# Shaping an antibody Fv against FliW

The target is flagellar assembly factor FliW: MFILRLFSPAFGEIEADESQIFSFPEGLPGFSHLKKFLLIRHRDNSPFFFLIAIDEPEIYFILIEPSRLLADYHVELSCEQQGLLHLSEETPVLSLNIVRIPPEAKEMIINLKAPVVFNLQEKIARQIILDADYPVRYPIPLSKVKEKADAGTK

The starting Fv, numbered sequentially along each chain: VH: QVQLVQPGAEVKKPGTSVKLSCKASGGTFSNYAMHWVRQAPGQGLEWIGEIIPIFGTANYNQKFQGRATLTVDKSTSTAYMELSSLRSEDTAVYYCARETYYYGSGSTYGMDVWGQGTLLTVSS VL: DIVMTQSPDSLAMSLGERVTLNCKASQSVDSYVSWYQQKPGQSPKLLIYDASNRATGVPDRFSGSGSATDFTLTISSVQAEDVADYHCQQYYSTPWTFGQGTKLEIK

Backbone model:
């Protein structure tokens, strides 16, 4: 097990292991040169994650797991997309959506059209554009997230 | 540095159509939302719609629904806005504008690069 | 459609004065407001996004604030090059809409 040590202006010093590192073969839109990211859950039982660029750690994205908020949201990958992610039926997968939360905002904006899909076994990930007609700009109240987090605490 | 290049002027008769171009130079095209905004003489700015090529989506101001069509030619990095059934009140400067479309730290959101605009004159 | 109403319609200021421009939305737009500067004969230039964040290359004298329905653009010490029309814009709900603008001049 390797320990990664990283400094981010937003997060300070971060210590993480190799299981939290993902390869993005094509990066992300606007950041195609960034090929490796650190995935960190905000805290236990939080639906929020941070995706931090290892080579430029001042660059990060906020992700949310939509299944805790949106029961009817379904990520269906084409055969080609499954191949690009090296997925088989038994591959453990995590699907997260990029969110935008302006300062003092009461609603966040979720990109439901293009989730970030993680192959948890091979540690590769890609942003996938769904065929389904989901919105790119979907507002949801932050209070809805807080209510679900509080209810799920044990 | 990305620049958006538009033709300077177009003159059309009422009832006809126009297809305005907006060519991106000096950068990638498919990672952005492209907006179209018009400004009638002496008046404010009016949003026509957006196209987001990477997601394959276009959204229109309902005022222009059915008359405006937004398209992109990725091979030439050129966005197009076609407006049909032209009227004299369509006389305006038509801008294309780029919005960086990703969610993350350090991003500038909003329409951060604008073309110089095309003056469309619709007169009989 | 969400109406964005700016005030004043115009103002004239002396160099170095603090300028406050107002924008009011007809319903809550949360923090999804941007401000643009448009100099005579030019296309708009982004100043502020998400109500309070300065765009790249925008001088520190420009600041934005507000939420829900009431938004303010402040120029802490106005300069000669600030002569322009200023537009607020909401991007909370389509269609995206702009305020009618405020014209700033130097006396």
């Amino acid at each position: 097990m390797f320990i990664l040590r990283l400094f981010s202006p937003a997060f300070g010093e971060i210590e993480a292991d190799e299981s939290q590192i993902f390869s993005f073969p094509e990066g992300l839109p606007g950041f195609s040169h960034l090929k490796k990211f650190l995935l960190i859950r905000h805290r236990d039982n939080s639906p929020f994650f941070f995706l931090i660029a290892i080579d430029e750690p001042e660059i990060y994205f906020i992700l949310i797991e939509p299944s805790r908020l949106l029961a009817d949201y379904h990520v269906e990958l084409s055969c080609e997309q499954q191949g690009l992610l090296h997925l088989s039926e038994e591959t453990p997968v995590l699907s997260l959506n990029i969110v935008r939360i302006p300062p003092e905002a009461k609603e966040m904006i979720i990109n439901l059209k293009a989730p970030v899909v993680f192959n948890l076994q091979e540690k590769i990930a890609r942003q996938i554009i769904l065929d389904a007609d989901y919105p790119v700009r979907y507002p949801i109240p932050l209070s809805k997230v807080k209510e679900k987090a509080d209810a799920g605490t044990k | 540095q990305v620049q958006l290049v538009q033709p300077g002027a177009e003159v059309k008769k009422p009832g006809t159509s126009v297809k305005l171009s907006c060519k991106a130079s000096g950068g990638t095209f498919s990672n952005y939302a492209m907006h179209w905004v018009r400004q009638a003489p002496g008046q404010g700015l009016e949003w026509i719609g957006e196209i987001i090529p990477i997601f394959g989506t276009a959204n229109y101001n309902q005022k222009f629904q059915g008359r405006a069509t937004l398209t992109v030619d990725k091979s030439t990095s050129t966005a197009y806005m076609e407006l049909s059934s032209l009227r004299s009140e369509d006389t305006a400067v038509y801008y294309c504008a780029r919005e960086t479309y990703y969610y993350g730290s350090g991003s500038t959101y909003g329409m951060d690069v604008w073309g110089q605009g095309t003056l469309l004159t619709v007169s009989s | 459609d969400i109406v964005m109403t700016q005030s004043p319609d115009s103002l004239a200021m002396s160099l170095g004065e603090r300028v406050t421009l107002n924008c009011k939305a007809s319903q809550s737009v949360d923090s999804y407001v941007s401000w643009y500067q448009q100099k005579p004969g030019q296309s708009p230039k982004l100043l502020i996004y998400d109500a309070s964040n300065r765009a790249t290359g925008v001088p520190d004298r420009f600041s934005g604030s507000g939420s829900a329905t009431d938004f303010t653009l402040t120029i802490s010490s106005v300069q000669a090059e600030d002569v322009a029309d200023y537009h607020c814009q909401q991007y909370y709900s389509t269609p995206w809409t702009f305020g009618q603008g405020t014209k700033l001049e130097i006396k």

All structures and changes in binding described here come from computation, not from measurement.

## The VL loops and the edges of the VH face

Variant 1 combines VH N31L with VL D50W and Y92H, and the predicted effect is negative. In the starting design, VL D50 forms a salt bridge with FliW R100, VL Y92 hydrogen-bonds to FliW E107, and VH N31 only grazes the target. The variant cannot be placed reliably, so the lost charge pair is just one possible cause. The starting Fv remains the working design.

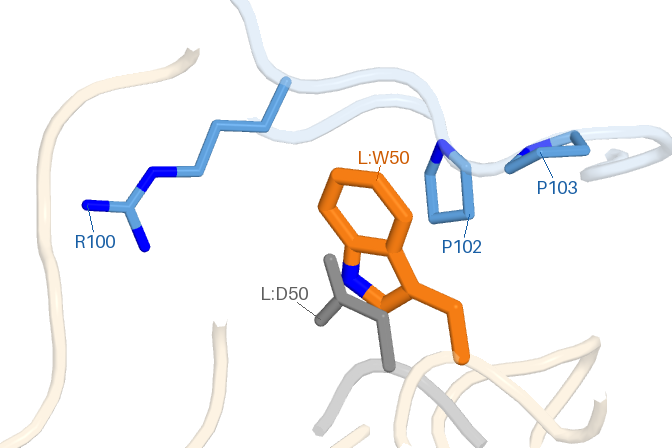
VL D50W, with the old side chain in gray, the new one in orange, and FliW R100, P102 and P103 in blue. These views use one predicted model apiece and draw its polar contacts as dashes; the description keeps to bonds found in a majority of the models.

With VH A33E, VH F55S and VL D30W in variant 2, the modelled interface deteriorates sharply. VH F55 in CDR-H2 normally rests against FliW K113, A114, I129 and V136, while VL D30 hydrogen-bonds to the target backbone at K106 and E107. Serine offers little nonpolar surface and tryptophan is far bulkier than aspartate, but no dependable structure emerges to show what matters.

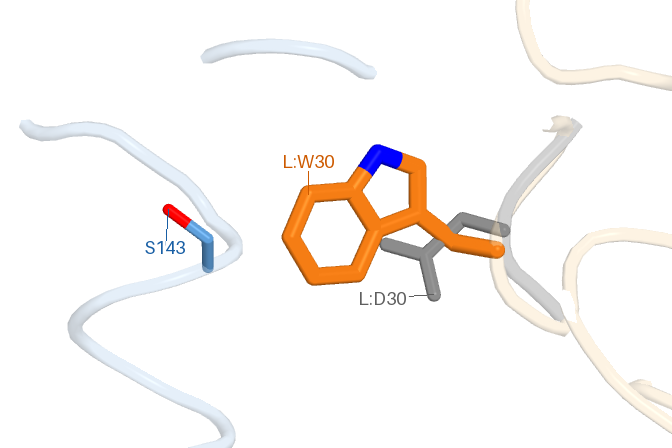
VL D30W and FliW S143, with the old binder laid onto the new pose.

## CDR-H3 and the surface around FliW F31 and Y60

Variant 3 makes three CDR-H3 replacements, VH T100E, Y102L and T108Y, with a negative predicted effect. Of the original residues, only VH Y102 has a steady partner, FliW F31. Leucine may suit that aromatic neighbour less well than a ring does, although the new binding geometry is uncertain.

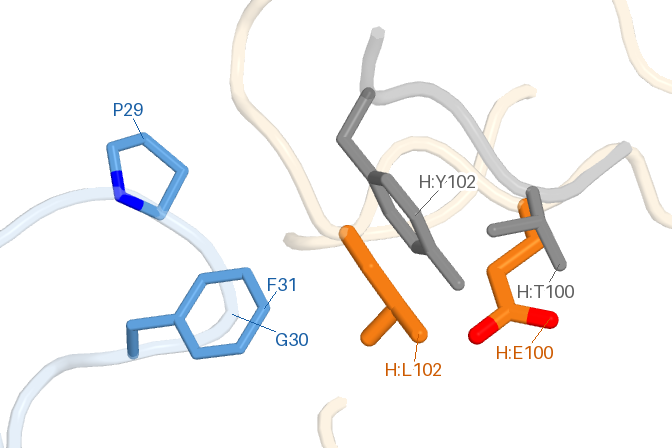
VH Y102L and T100E with FliW P29, G30 and F31, the old binder superposed on the new pose.

Variant 4 joins VH T100E and T108Y to VH N31D, and the prediction hardly moves. VH D31 lies against FliW P29 and G30 and hydrogen-bonds to the G30 backbone, while the other two residues make little or no contact. Their tolerance here casts suspicion on VH Y102L in variant 3, without isolating it.

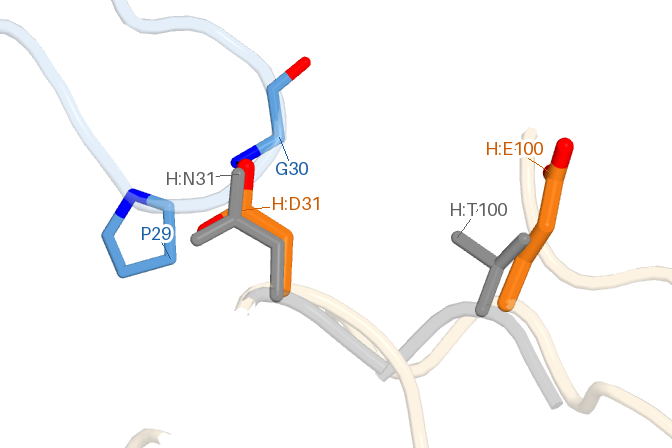
VH N31D and T100E, shown with FliW P29 and G30.

In variant 5, VH T100E, G104A, S105P and T108Y come together, and the modelled interface improves. VH P105 gives up serine's hydrogen bonds to the backbone of FliW E58 and Y60 and packs against Y60 and I62. VH A104 only brushes the target, VH E100 and Y108 have no steady partners, and VH T57 gains contact with FliW K113. Alanine and proline may stiffen the loop, but the credit belongs to the set. All four enter the working design.

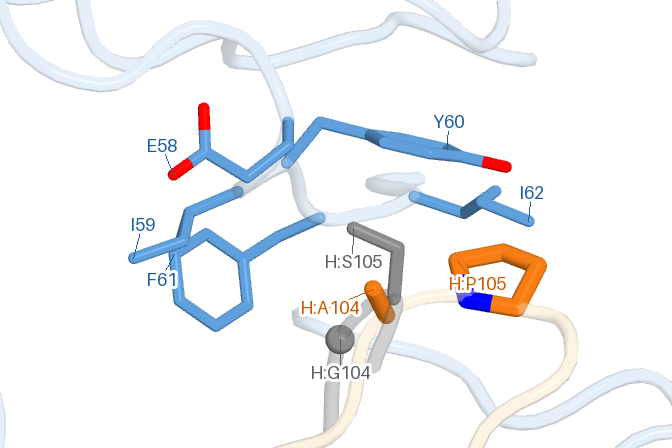
VH S105P and G104A beside FliW E58 through I62.

The pair VH N31E and P105S, variant 6, has a negative predicted effect. VH E31 hydrogen-bonds to the backbone of FliW G30, but the restored serine sits against target F31 and F61 without regaining its hydrogen bonds. CDR-H2 also changes partners, with VH I54 leaving FliW P29 and VH F55 leaving FliW A114. This suggests a less favorable seating of the VH face.

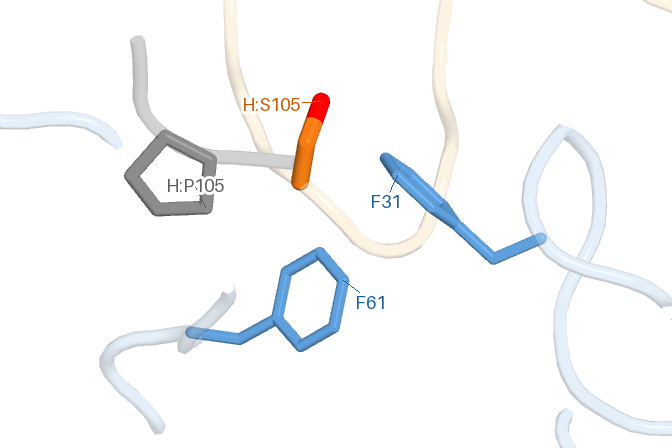
VH P105S with FliW F31 and F61, the old binder overlaid on the new pose.

## CDR-H2 and the patch around FliW V136

Variant 7 carries VH F55L and VL Y92K, and the predicted effect is strongly negative. Two rings disappear, one from FliW A114, I129 and V136, the other from its hydrogen bond with FliW E107. Lysine might seem a natural partner for that glutamate, yet the variant finds no convincing binding mode, and either replacement could be responsible.

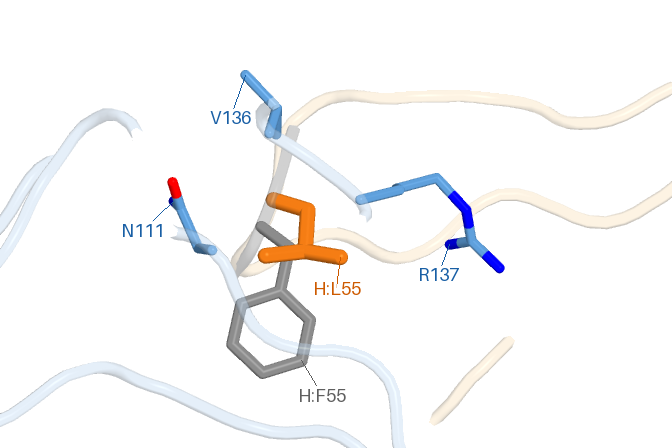
VH F55L with FliW N111, V136 and R137, the old binder aligned to the new pose.

VH F55Y alone, variant 8, leaves the modelled interface about as good as before. Tyrosine preserves the packing against FliW A114, I129 and V136 and adds a hydrogen bond to target N111. An extra hydrogen bond need not bring a net gain, perhaps because the hydroxyl must shed water to form it. The working design keeps phenylalanine.

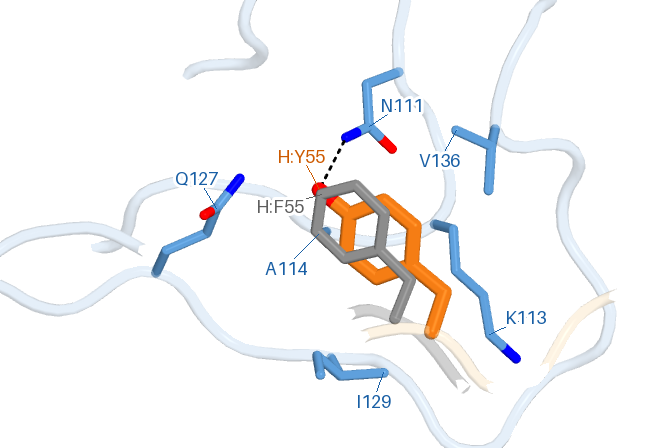
VH F55Y among FliW N111, A114, I129 and V136.

## The CDR-H3 tip, CDR-L1 and CDR-H2

For variant 9, with VH G56D, A104G and P105S, the modelled interface deteriorates slightly. VH S105 recovers its hydrogen bonds to the backbone of FliW E58 and Y60, VH D56 finds no steady partner, and VH T57 loses FliW K113. Glycine may loosen the loop, but the contacts do not clearly explain the small decline.

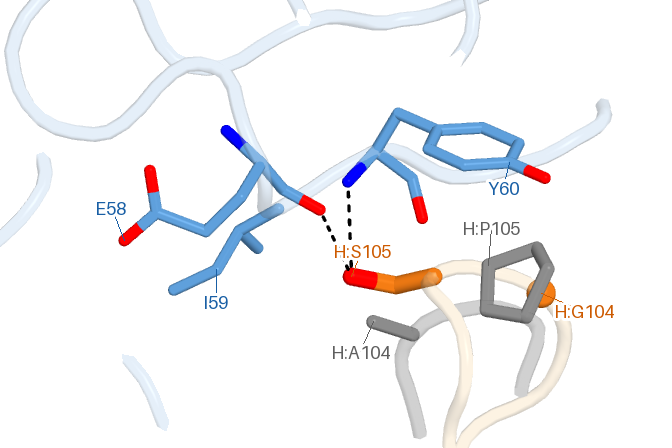
VH P105S and A104G with FliW E58, I59 and Y60, the old binder laid onto the new pose.

Variant 10 pairs VH P105S with VL S31R, and the predicted effect is positive. VL S31 only skims the FliW loop at P103 to A105, whereas arginine hydrogen-bonds to its P103 backbone, packs against E104 and A105, and forms a salt bridge with E104. Length and positive charge plausibly suit this acidic spot. Meanwhile, VH S105 bonds to the target's E58 and Y60 backbone, and VH A104 settles against FliW F31 and F61. Both replacements are carried forward.

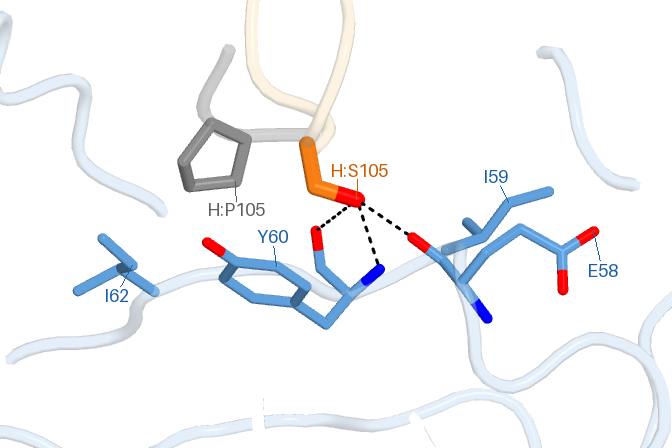
VH P105S next to FliW E58, I59, Y60 and I62.

When variant 11 introduces VH I54F, VH A104G and VL R31S, the modelled interface deteriorates greatly. It enlarges the residue touching FliW P29, removes the methyl group near target F31 and F61, and withdraws the arginine from target E104. With no trustworthy model of the complex, crowding cannot be distinguished from lost contacts.

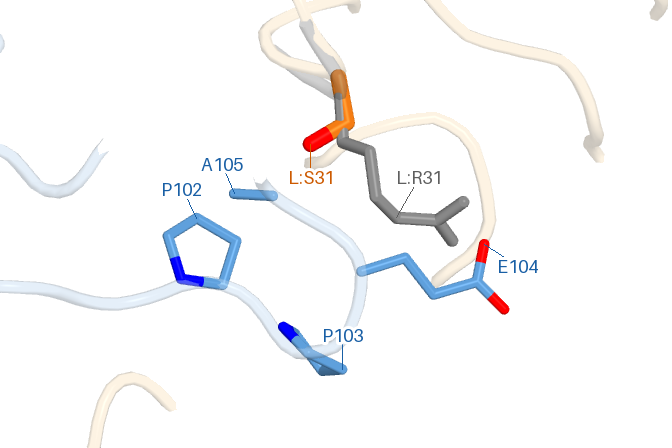
VL R31S beside FliW P102 through A105.

Variant 12 combines VH F55Y, VH A104G and VL R31S, for a negative predicted effect. VH Y55 hydrogen-bonds to FliW N111, and VH G104 makes a backbone hydrogen bond with FliW Y60. However, the salt bridge to target E104 is gone, and VH Y103 loses its packing against target I98 and R100. Since VH F55Y alone is neutral in variant 8, the two reversions are the likelier cause.

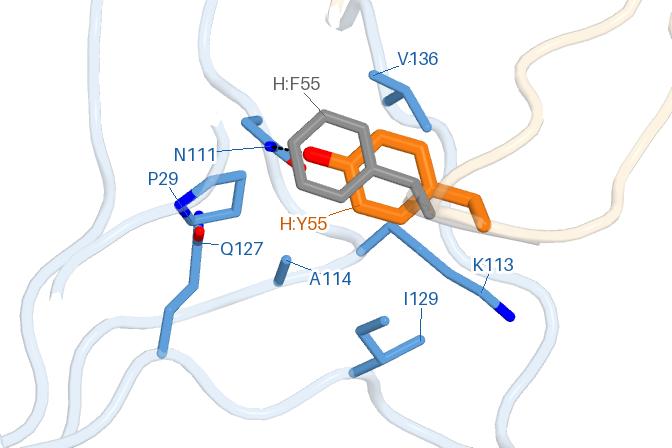
VH F55Y with FliW P29, N111, A114, I129 and V136.

Variant 13 brings VH S30K, F55Y, E100D and A104G together with VL T94Y, and the predicted effect is neutral. VL Y94 hydrogen-bonds to FliW R137 and VH Y101 gains target P29 and F61, while VH G104 loses alanine's packing. VH K30 and D100 make no lasting contact. Keeping VL R31 may be why this fares better than variant 12, though other replacements differ too. None is adopted.

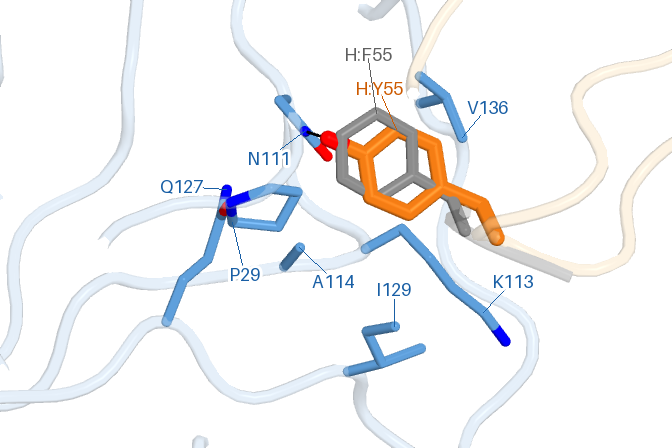
VH F55Y near FliW N111, K113, A114, Q127, I129 and V136.

## The centre of the site, from FliW R100 to R137

In variant 14, with VH N31D and Y103W plus VL S93R and T94Y, the modelled interface improves slightly. VH W103 retains tyrosine's contacts with FliW I98, V99 and R100 and extends to I109, I110 and N111, so the larger ring spans two target strands. VH D31 repeats asparagine's contacts, the new VL residues touch only lightly, and VH S105 loses two hydrogen bonds. Broader packing is a plausible but unproven source of the gain. The working design takes all four.

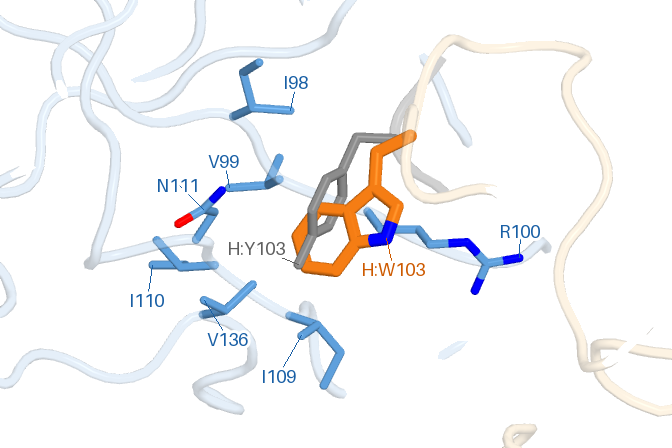
VH Y103W against FliW I98 to R100 and I109 to N111.

A strongly negative predicted effect follows VH F55Q and A104L in variant 15. Glutamine puts a polar amide where a ring covers FliW A114, I129 and V136, and leucine may be too large for alanine's place by target F31 and F61. Both explanations are tentative, because the Fv's placement is unresolved.

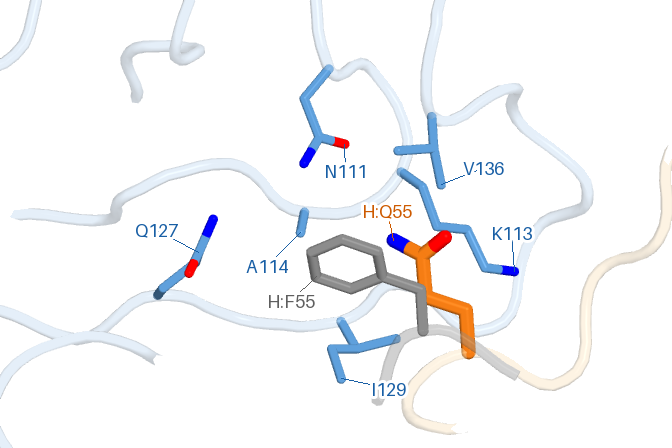
VH F55Q with FliW N111, A114, I129 and V136.

Variant 16 makes the single replacement VH Y109W, with essentially no predicted effect. Tryptophan keeps the contact with FliW R100 and adds packing against I109 and R137, but gives up tyrosine's hydrogen bond to R137. Gains and losses may cancel, and tyrosine stays.

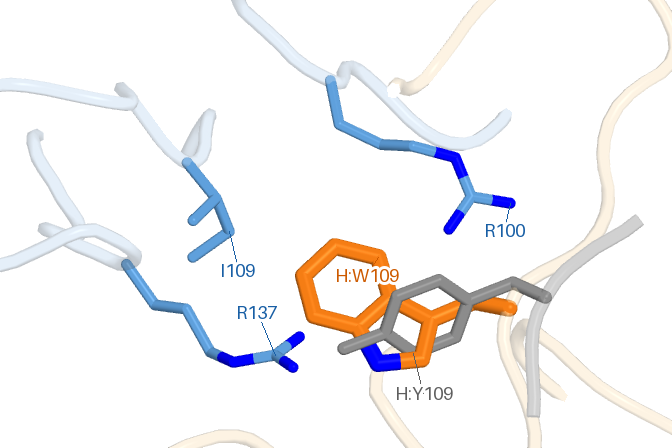
VH Y109W beside FliW R100, I109 and R137.

## The VH loops around FliW P29 and V136

With VH F55Y, VH Y102H and VL N53K in variant 17, the modelled interface neither improves nor deteriorates. VH Y55 again reaches FliW N111, and VL K53 gains contact with FliW P103. The smaller ring of VH H102 holds onto target F31 but no longer covers P29 and G30. The working design is unchanged.

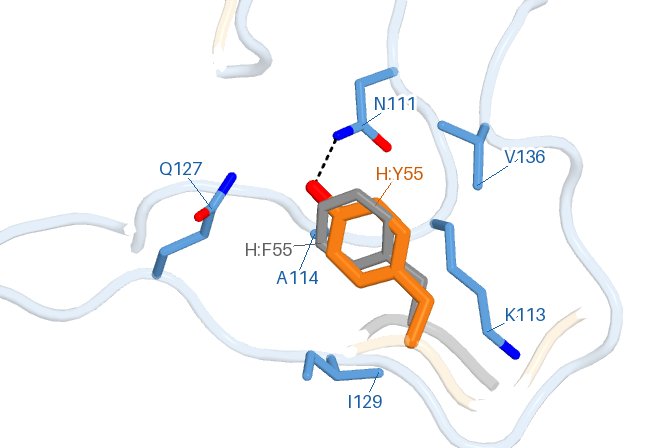
VH F55Y facing FliW N111, K113, A114, I129 and V136.

Variant 18 introduces VH Y101M and Y102F, and the predicted effect is positive. VH Y101 has no steady partner in the working design, whereas flexible methionine packs against FliW R137. VH F102 keeps the contacts with target P29, G30 and F31, suggesting that the hydroxyl is dispensable, and VH S105 regains its two hydrogen bonds. Both replacements are kept, their separate contributions unknown.

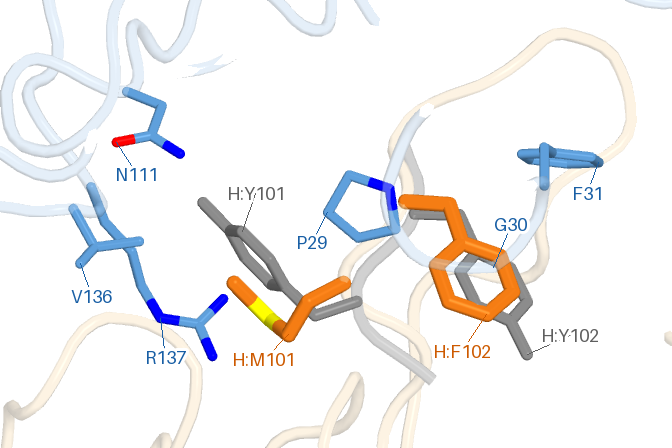
VH Y102F and Y101M with FliW P29, G30, F31, N111, V136 and R137.

## The whole interface

Variant 18 is the best design overall, with a confidently modelled interface and predicted binding far better than at the start. It carries VH N31D, T100E, Y101M, Y102F, Y103W, G104A and T108Y, together with VL S31R, S93R and T94Y.

Its sequence is: VH: QVQLVQPGAEVKKPGTSVKLSCKASGGTFSDYAMHWVRQAPGQGLEWIGEIIPIFGTANYNQKFQGRATLTVDKSTSTAYMELSSLRSEDTAVYYCAREEMFWASGSYYGMDVWGQGTLLTVSS VL: DIVMTQSPDSLAMSLGERVTLNCKASQSVDRYVSWYQQKPGQSPKLLIYDASNRATGVPDRFSGSGSATDFTLTISSVQAEDVADYHCQQYYRYPWTFGQGTKLEIK

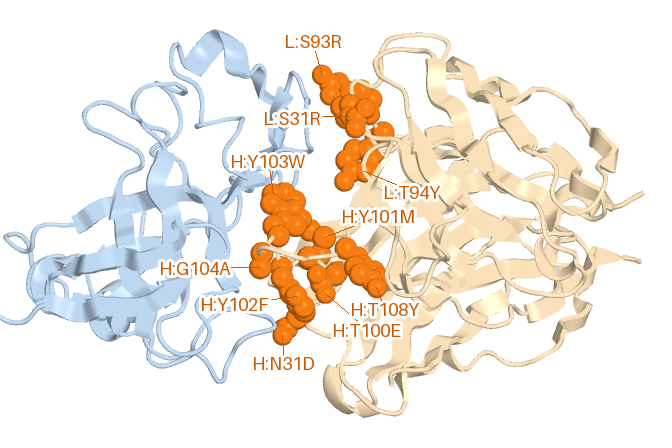
The final complex, with FliW in pale blue, the Fv in pale orange, and side chains that differ from the start as orange spheres.

The predictions favor rings over FliW's nonpolar patches: phenylalanine or tyrosine at VH 55 for target A114, I129 and V136, a ring at VH 102 for target F31, and tryptophan at VH 103 across the strands bearing target I98 and I109. At the CDR-H3 tip, the best combination uses small residues, VH A104 for packing and VH S105 for hydrogen bonds to the target backbone, although proline is also accommodated at VH 105.

The favored design also complements the target's charges. FliW R137 pairs with VH E50 and E99 and is flanked by VH M101, VL Y94 and VL W96. FliW R100 pairs with VL D50. The target loop and strand carrying E104 and E107 meet arginines at VL 31 and 93, along with hydrogen bonds from VL D30, Y32 and Y92.

The predictions disfavor combinations that remove the ring at VH 55, replace VL Y92, return VL R31 to serine, or add bulk at VH 54, VH 104, VL 30 or VL 50. Each of these warnings comes from variants with several replacements, so it marks a risk and not an isolated cause.